# Mutating a nanobody against a metal-binding protein

Target, a metal-binding protein from Pseudomonadota: MKRRDFLITASSAAVLALPVRAAVAKMQVLKSPTCGCCSAWVAHIEDAGLVVETQDVSQEVLWAAKDKAGITPELSSCHTGFIDGYVIEGHVPAADIQRLLTERPDAIGLTVPGMPIGSPGMEMDNRRDAFDTLLVLRDGSIVVFSSHT

Starting nanobody, numbered sequentially along its chain: QVQLQESGGGLVQAGGSLRLSCAASEHISSDSATGWFRQAPGKEREFVAAIFGSDDRTYYADSVKGRFTISRDNAKRTQYLQMSSLKPEDTAVYYCAATKGKSKYFVARSLDYWGQGTQVTVSS

Here is the predicted structure of the unmutated complex.
Amino acid sequence: MKRRDFLITASSAAVLALPVRAAVAKMQVLKSPTCGCCSAWVAHIEDAGLVVETQDVSQEVLWAAKDKAGITPELSSCHTGFIDGYVIEGHVPAADIQRLLTERPDAIGLTVPGMPIGSPGMEMDNRRDAFDTLLVLRDGSIVVFSSHT
Amino acid sequence: QVQLQESGGGLVQAGGSLRLSCAASEHISSDSATGWFRQAPGKEREFVAAIFGSDDRTYYADSVKGRFTISRDNAKRTQYLQMSSLKPEDTAVYYCAATKGKSKYFVARSLDYWGQGTQVTVSS
Repeated sequence: MKRRDFLITASSAAVLALPVRAAVAKMQVLKSPTCGCCSAWVAHIEDAGLVVETQDVSQEVLWAAKDKAGITPELSSCHTGFIDGYVIEGHVPAADIQRLLTERPDAIGLTVPGMPIGSPGMEMDNRRDAFDTLLVLRDGSIVVFSSHT
Repeated sequence: QVQLQESGGGLVQAGGSLRLSCAASEHISSDSATGWFRQAPGKEREFVAAIFGSDDRTYYADSVKGRFTISRDNAKRTQYLQMSSLKPEDTAVYYCAATKGKSKYFVARSLDYWGQGTQVTVSS
């Protein structure tokens, strides 16, 4: 009479905690073909050590991507980035992106709505308007992430 | 016109606690967005905490999460910031602010009412 004994030999494969190699963070950026300011912003991001891949898409595809990501028209800019599950909307300073990736808040992502004068990629001579980087929460609420004067 | 007045600031040793209050002179909608900013000398003003909507959804800056608690008592027209485990880097002027009505935005441009500020100083 053969009894099935449950010998759970849990072979705990000792998951060796190999040191996680610092992966170069990669951003995917969607932009319309008519967006001229994105290149200077991308250069700013790349200078901070992030890898950026851009893709031209139709304006319809861009709006659909913003809508899917939870970026409403009043929060929108000319391009939309994606990094590590976060949305990066518009001319967000690289330092704010790096802070986001360090803090990892439970949020949709960051936006700098519009194209404020003096934001990264929008530098104009001696002119700089104050702007905020906004944090978009999962419930659609908006708080200030960083103020730039 | 609604006026906000902060109270409860002062000097405290590191590890200590303070409770800030923000009283409104008149009724504010129970579903207004309300909360706090702070500004240390030579630094940009920074977000601290907010309450949104009639269900009192809360959000905290990462630097204060787990140490600060925001609440409100609409019957008393007062909101509170309970601060515990205070650190020297919490030293700042604390400003309460609110929207006139319901808002999903707690950002400087959307805030209709501001307090005058109350000093919090945390000694090491």

All structures and the direction of every binding change came from computation, without experimental confirmation.

Step 1. F52W and A108R, made in the starting nanobody, gave a large predicted loss. Phe52 in CDR2 had rested against target Ser141 and Val143, while Ala108 in CDR3 had only grazed target Val144. Both replacements added bulk, but the variant could not be placed reliably on the target, so the cause was unclear.

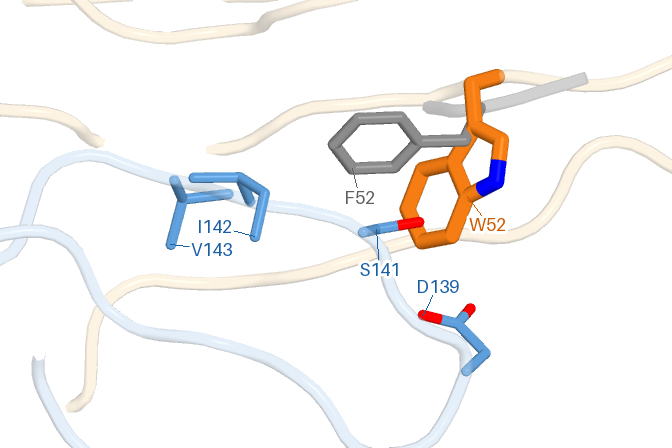
F52W overlaid on the template's pose near target Ser141 and Val143, with the old side chain gray, the new one orange and target residues blue. In every panel, a dashed line is a polar contact in that particular model; a bond that most other predictions lack is treated as absent in the text.

Step 2. With F52W alone, predicted affinity decreased, though less severely. Tryptophan met the same target residues as phenylalanine, Ser141 and Val143. The larger ring found no new partner, but the contacts did not otherwise explain the loss.

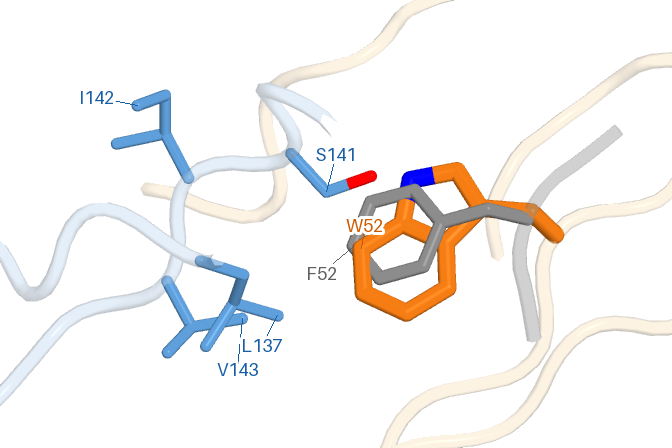
F52W beside target Leu137, Ser141 and Val143.

Step 3. Combining F52W, Y105E and A108R sharply decreased predicted affinity. Tyr105 in CDR3 had lain against target Leu75 and Ile142, and glutamate replaced its ring with a charge. No credible complex emerged, but the other two mutations had already done the same without Y105E.

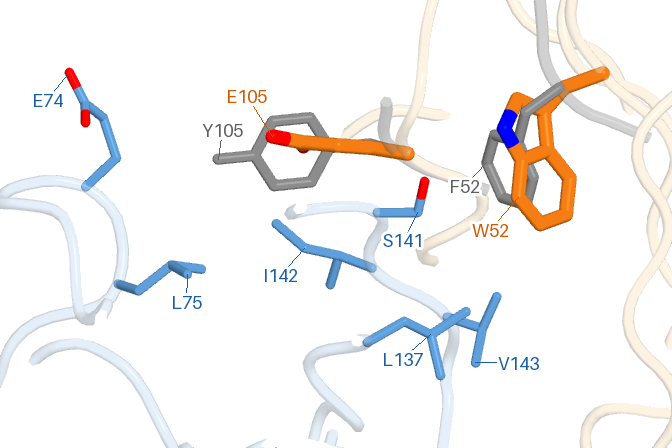
F52W and Y105E with target Leu75, Ser141, Ile142 and Val143.

Step 4. F52L with R109H produced a large predicted loss and left the binding mode uncertain. Leucine kept position 52 hydrophobic but removed the flat ring that had covered target Ser141 and Val143. Arg109 in CDR3 had made no lasting contact, so the lost ring was the more obvious suspect, though it was not tested alone.

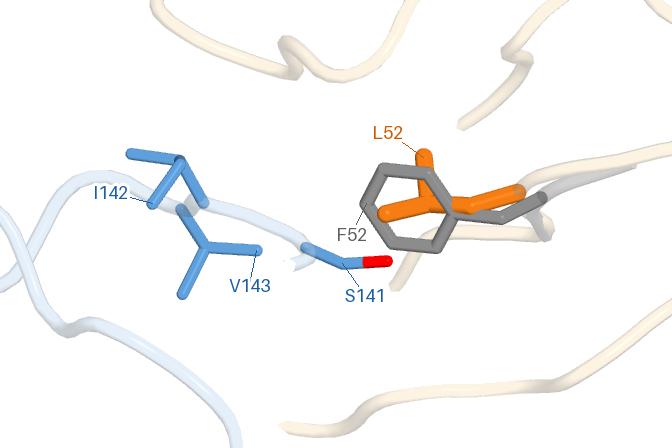
F52L overlaid on the template's pose near target Ser141 and Val143.

Step 5. Pairing F52L with V107I also caused a steep predicted loss. Val107 in CDR3 had nestled against target Ile142, Val143 and Val144, so both mutations altered side chains on the same strand. Without a dependable model of the complex, their effects could not be separated.

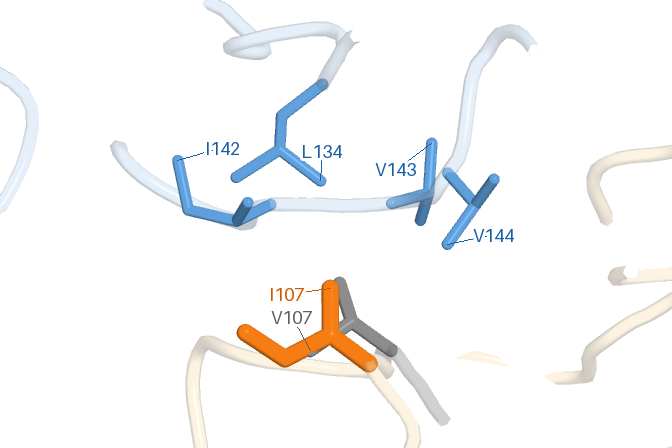
V107I with target Leu134, Ile142, Val143 and Val144.

Step 6. V107I by itself decreased predicted affinity. Isoleucine kept valine's contacts and also reached target Leu134. An extra methyl group might be expected to suit such hydrophobic surroundings, but a wider contact did not mean a better fit here.

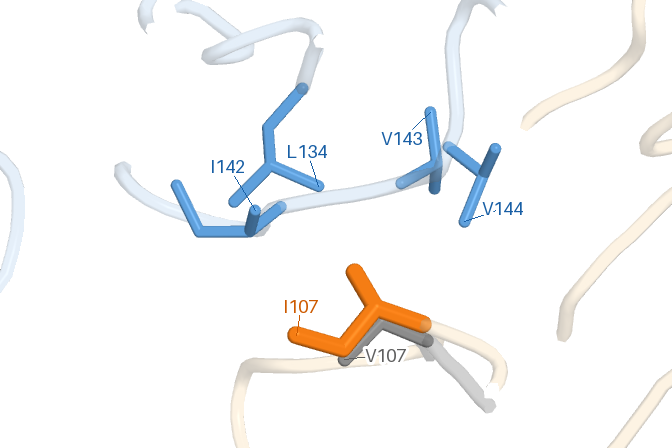
V107I beside target Leu134 and Ile142 to Val144.

Step 7. A108E brought a predicted gain and became part of the template. Where alanine had brushed target Val144, glutamate lay near target Asp132. Two negative charges should repel, so this contact did not account for the gain.

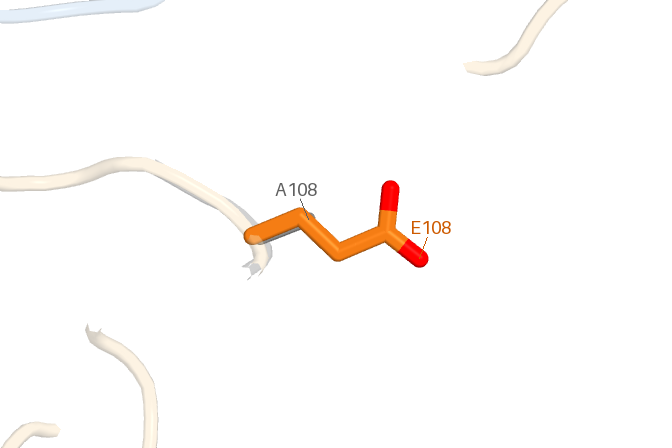
A108E, with no target residue close enough to be drawn.

Step 8. F52W, tried on the template carrying Glu108, gave a large predicted loss. The phenylalanine had again been lying against target Ser141 and Val143, and this time the tryptophan variant had no trustworthy placement. The bigger ring may have been hard to accommodate in this background.

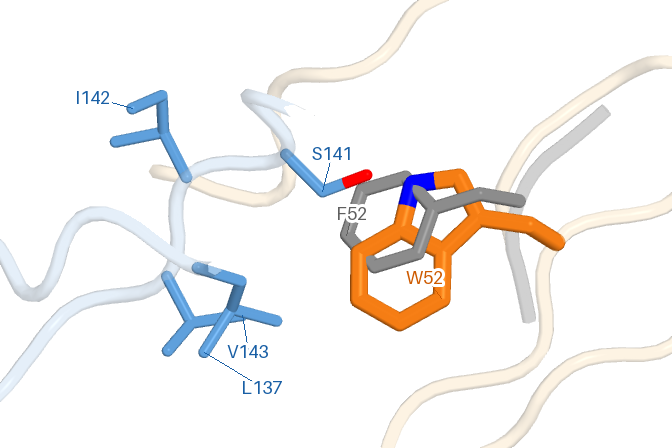
F52W near target Leu137, Ser141 and Val143.

Step 9. Y59F, K104L and R109M together decreased predicted affinity greatly, and no convincing complex was found. Tyr59 in CDR2 had covered target Leu135, Leu137 and Val143. Lys104 in CDR3 had touched target Gly140 and shared a backbone hydrogen bond with Ile142, while Arg109 had skimmed target Ala130. The mutations removed a hydroxyl and two positive charges at once, so none could be singled out.

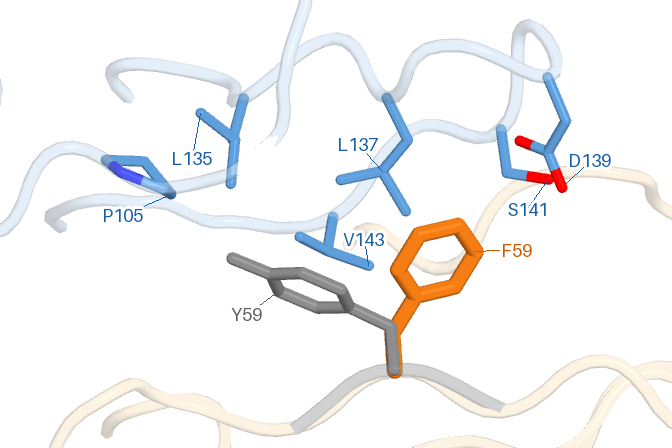
Y59F overlaid on the template's pose near target Leu135, Leu137 and Val143.

Step 10. A large predicted loss followed R57Y, Y59F and Y105Q. Arg57 in CDR2 had formed a salt bridge with target Asp139 and a hydrogen bond to Ser141, and tyrosine could not supply its charge. The variant also gave up Tyr59's hydroxyl and the Tyr105 ring next to target Leu75 and Ile142. Its position on the target was unresolved, and any of these could have contributed.

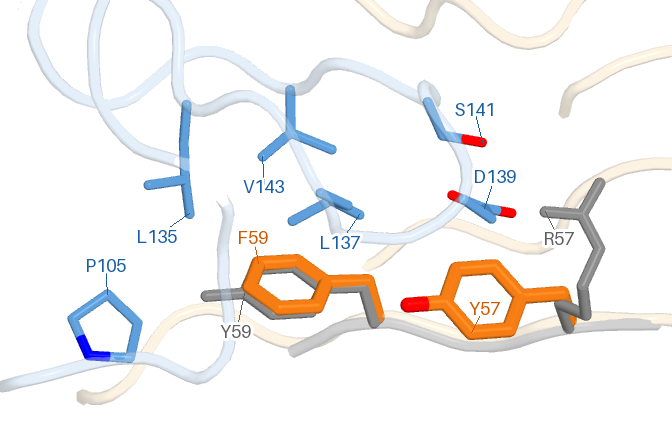
Y59F and R57Y with target Leu135, Leu137, Asp139 and Ser141.

Step 11. Y105E with V107I increased predicted affinity, and both joined Glu108 in the template. Glu105 stayed against target Ile142 but lost tyrosine's contact with Leu75. Ile107 met target Leu134 and Ile142 to Val144, as valine had by this stage. Elsewhere, the nanobody's Glu44 and Lys104 gained hydrogen bonds to the backbone of target Thr149 and Asp139, respectively, and Lys104 reached Ser141. Since V107I alone had given a predicted loss on the starting template, the benefit may have come from a small resettling of the interface.

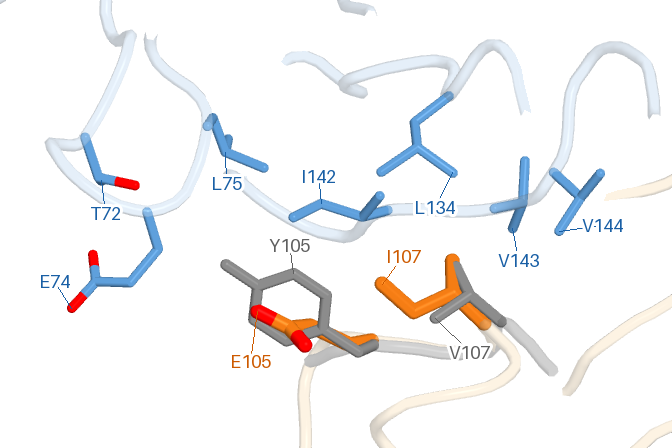
V107I and Y105E with target Leu75, Leu134 and Ile142 to Val144.

Step 12. Y59F, I107T and R109L led to a heavy predicted loss, with no reliable bound structure. Threonine put a hydroxyl where Ile107 had sat among hydrophobic target residues, a plausible cost. However, Tyr59 over target Leu135, Leu137 and Val143 had changed too, as had Arg109, which had only grazed target Glu74 and Leu75.

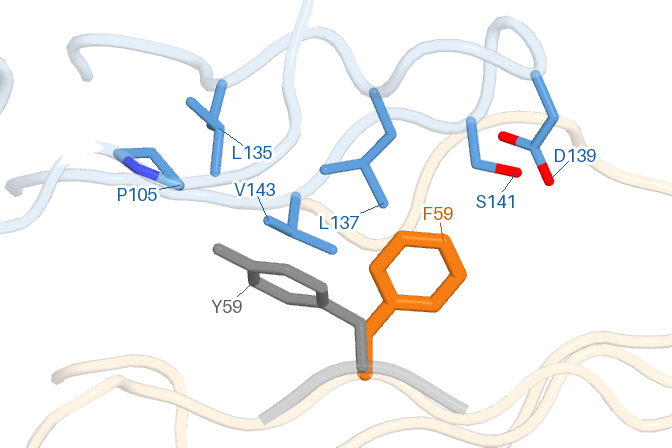
Y59F overlaid on the template's pose beside target Leu135, Leu137 and Val143.

Step 13. When F52W alone was made in this template, predicted affinity decreased markedly. Tryptophan retained the contacts with target Ser141 and Val143 and extended to Leu137. As in step 6, touching more of the target did not help, and the contacts offered no clear reason.

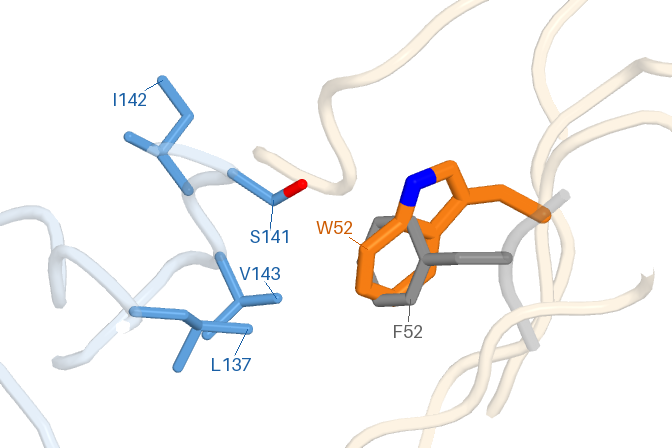
F52W with target Leu137, Ser141 and Val143.

Step 14. F52V, K104P and R109L gave a large predicted loss, and the complex could not be modelled with confidence. Valine removed the ring over target Ser141 and Val143, and leucine replaced the peripheral Arg109. Lys104 had hydrogen-bonded to the backbone of target Asp139 and Ile142. Proline lacks both lysine's amine and a backbone NH, and restricts the chain's shape, so it may have disrupted that pairing.

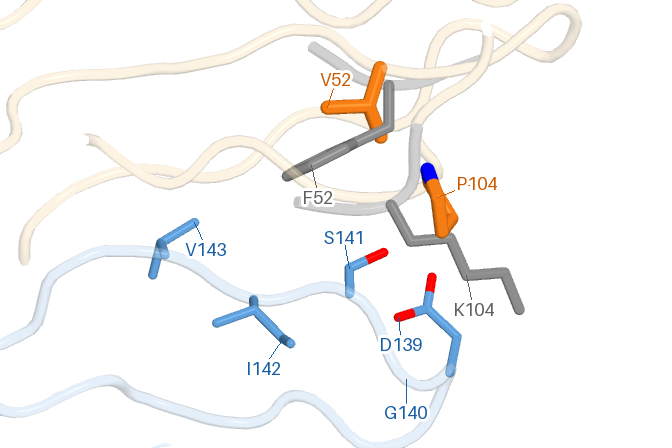
K104P and F52V overlaid on the template's pose near target Asp139 to Val143.

Step 15. F52W, D56G and E108R together yielded a predicted gain and were kept. Arg108 formed a salt bridge with target Asp132, replacing a like-charge pairing. Trp52 lay against target Ser141 and Val143, while Lys104 lost its contact with Ser141. Position 56 in CDR2 made no lasting contact before or after, although glycine may have loosened the loop around the larger ring. Comparison with step 13 showed that D56G and E108R jointly outweighed the cost of F52W. The salt bridge was an appealing explanation, but Trp52 and Arg108 had fared poorly together in steps 1 and 3, so context evidently mattered.

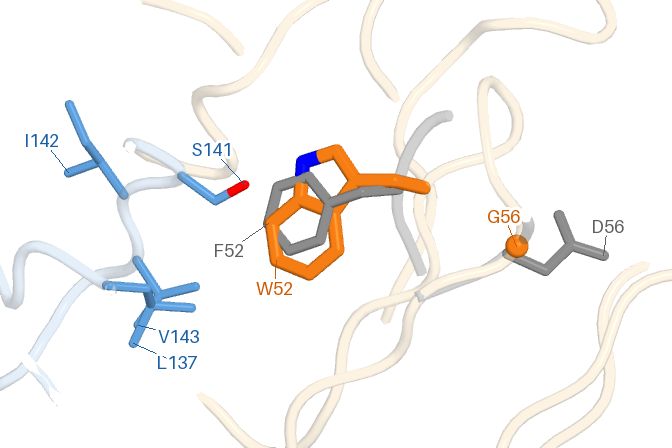
F52W and D56G with target Leu137, Ser141 and Val143.

This last variant was the best overall. It carried F52W, D56G, Y105E, V107I and A108R, and had a confidently modelled interface and a large predicted gain over the start.

Final nanobody: QVQLQESGGGLVQAGGSLRLSCAASEHISSDSATGWFRQAPGKEREFVAAIWGSDGRTYYADSVKGRFTISRDNAKRTQYLQMSSLKPEDTAVYYCAATKGKSKEFIRRSLDYWGQGTQVTVSS

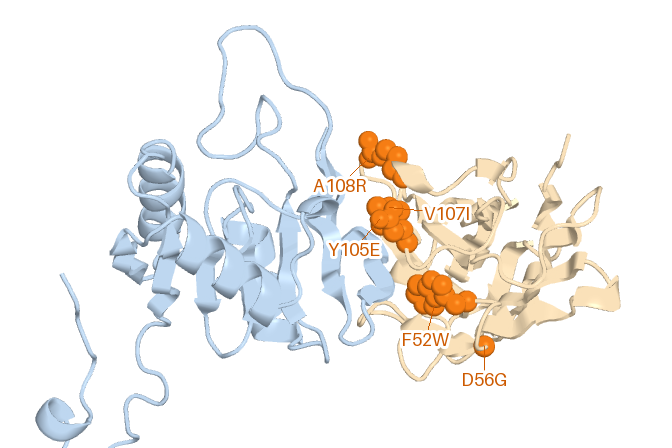
The final complex, with the target pale blue, the nanobody pale orange and side chains that differ from the start as orange spheres.

The predictions favored a binder built around the target strand from Gly140 to Val144. Nanobody residues 104 and 106 paired their backbones with target Ile142, while hydrophobic valine or isoleucine at 107 covered the neighboring side chains. Framework Phe37 and Phe47 met target Val144, with Phe47 also on Val143, and Tyr59 lay over target Leu135, Leu137 and Val143. Position 52 appeared to need an aromatic ring, with phenylalanine the safer choice and tryptophan favored only alongside Gly56 and Arg108. Position 105 could do without its ring.

Around this core, the best design paired Arg57 with target Asp139, Arg108 with target Asp132, Lys104 with the target backbone and Glu44 with target Thr149. The predictions argued against adding bulk simply to touch more surface. They also disfavored variants with an aliphatic residue at 52, phenylalanine at 59, threonine at 107, or replacements for Arg57, Lys104 or Arg109, although each of these was tested only together with other mutations.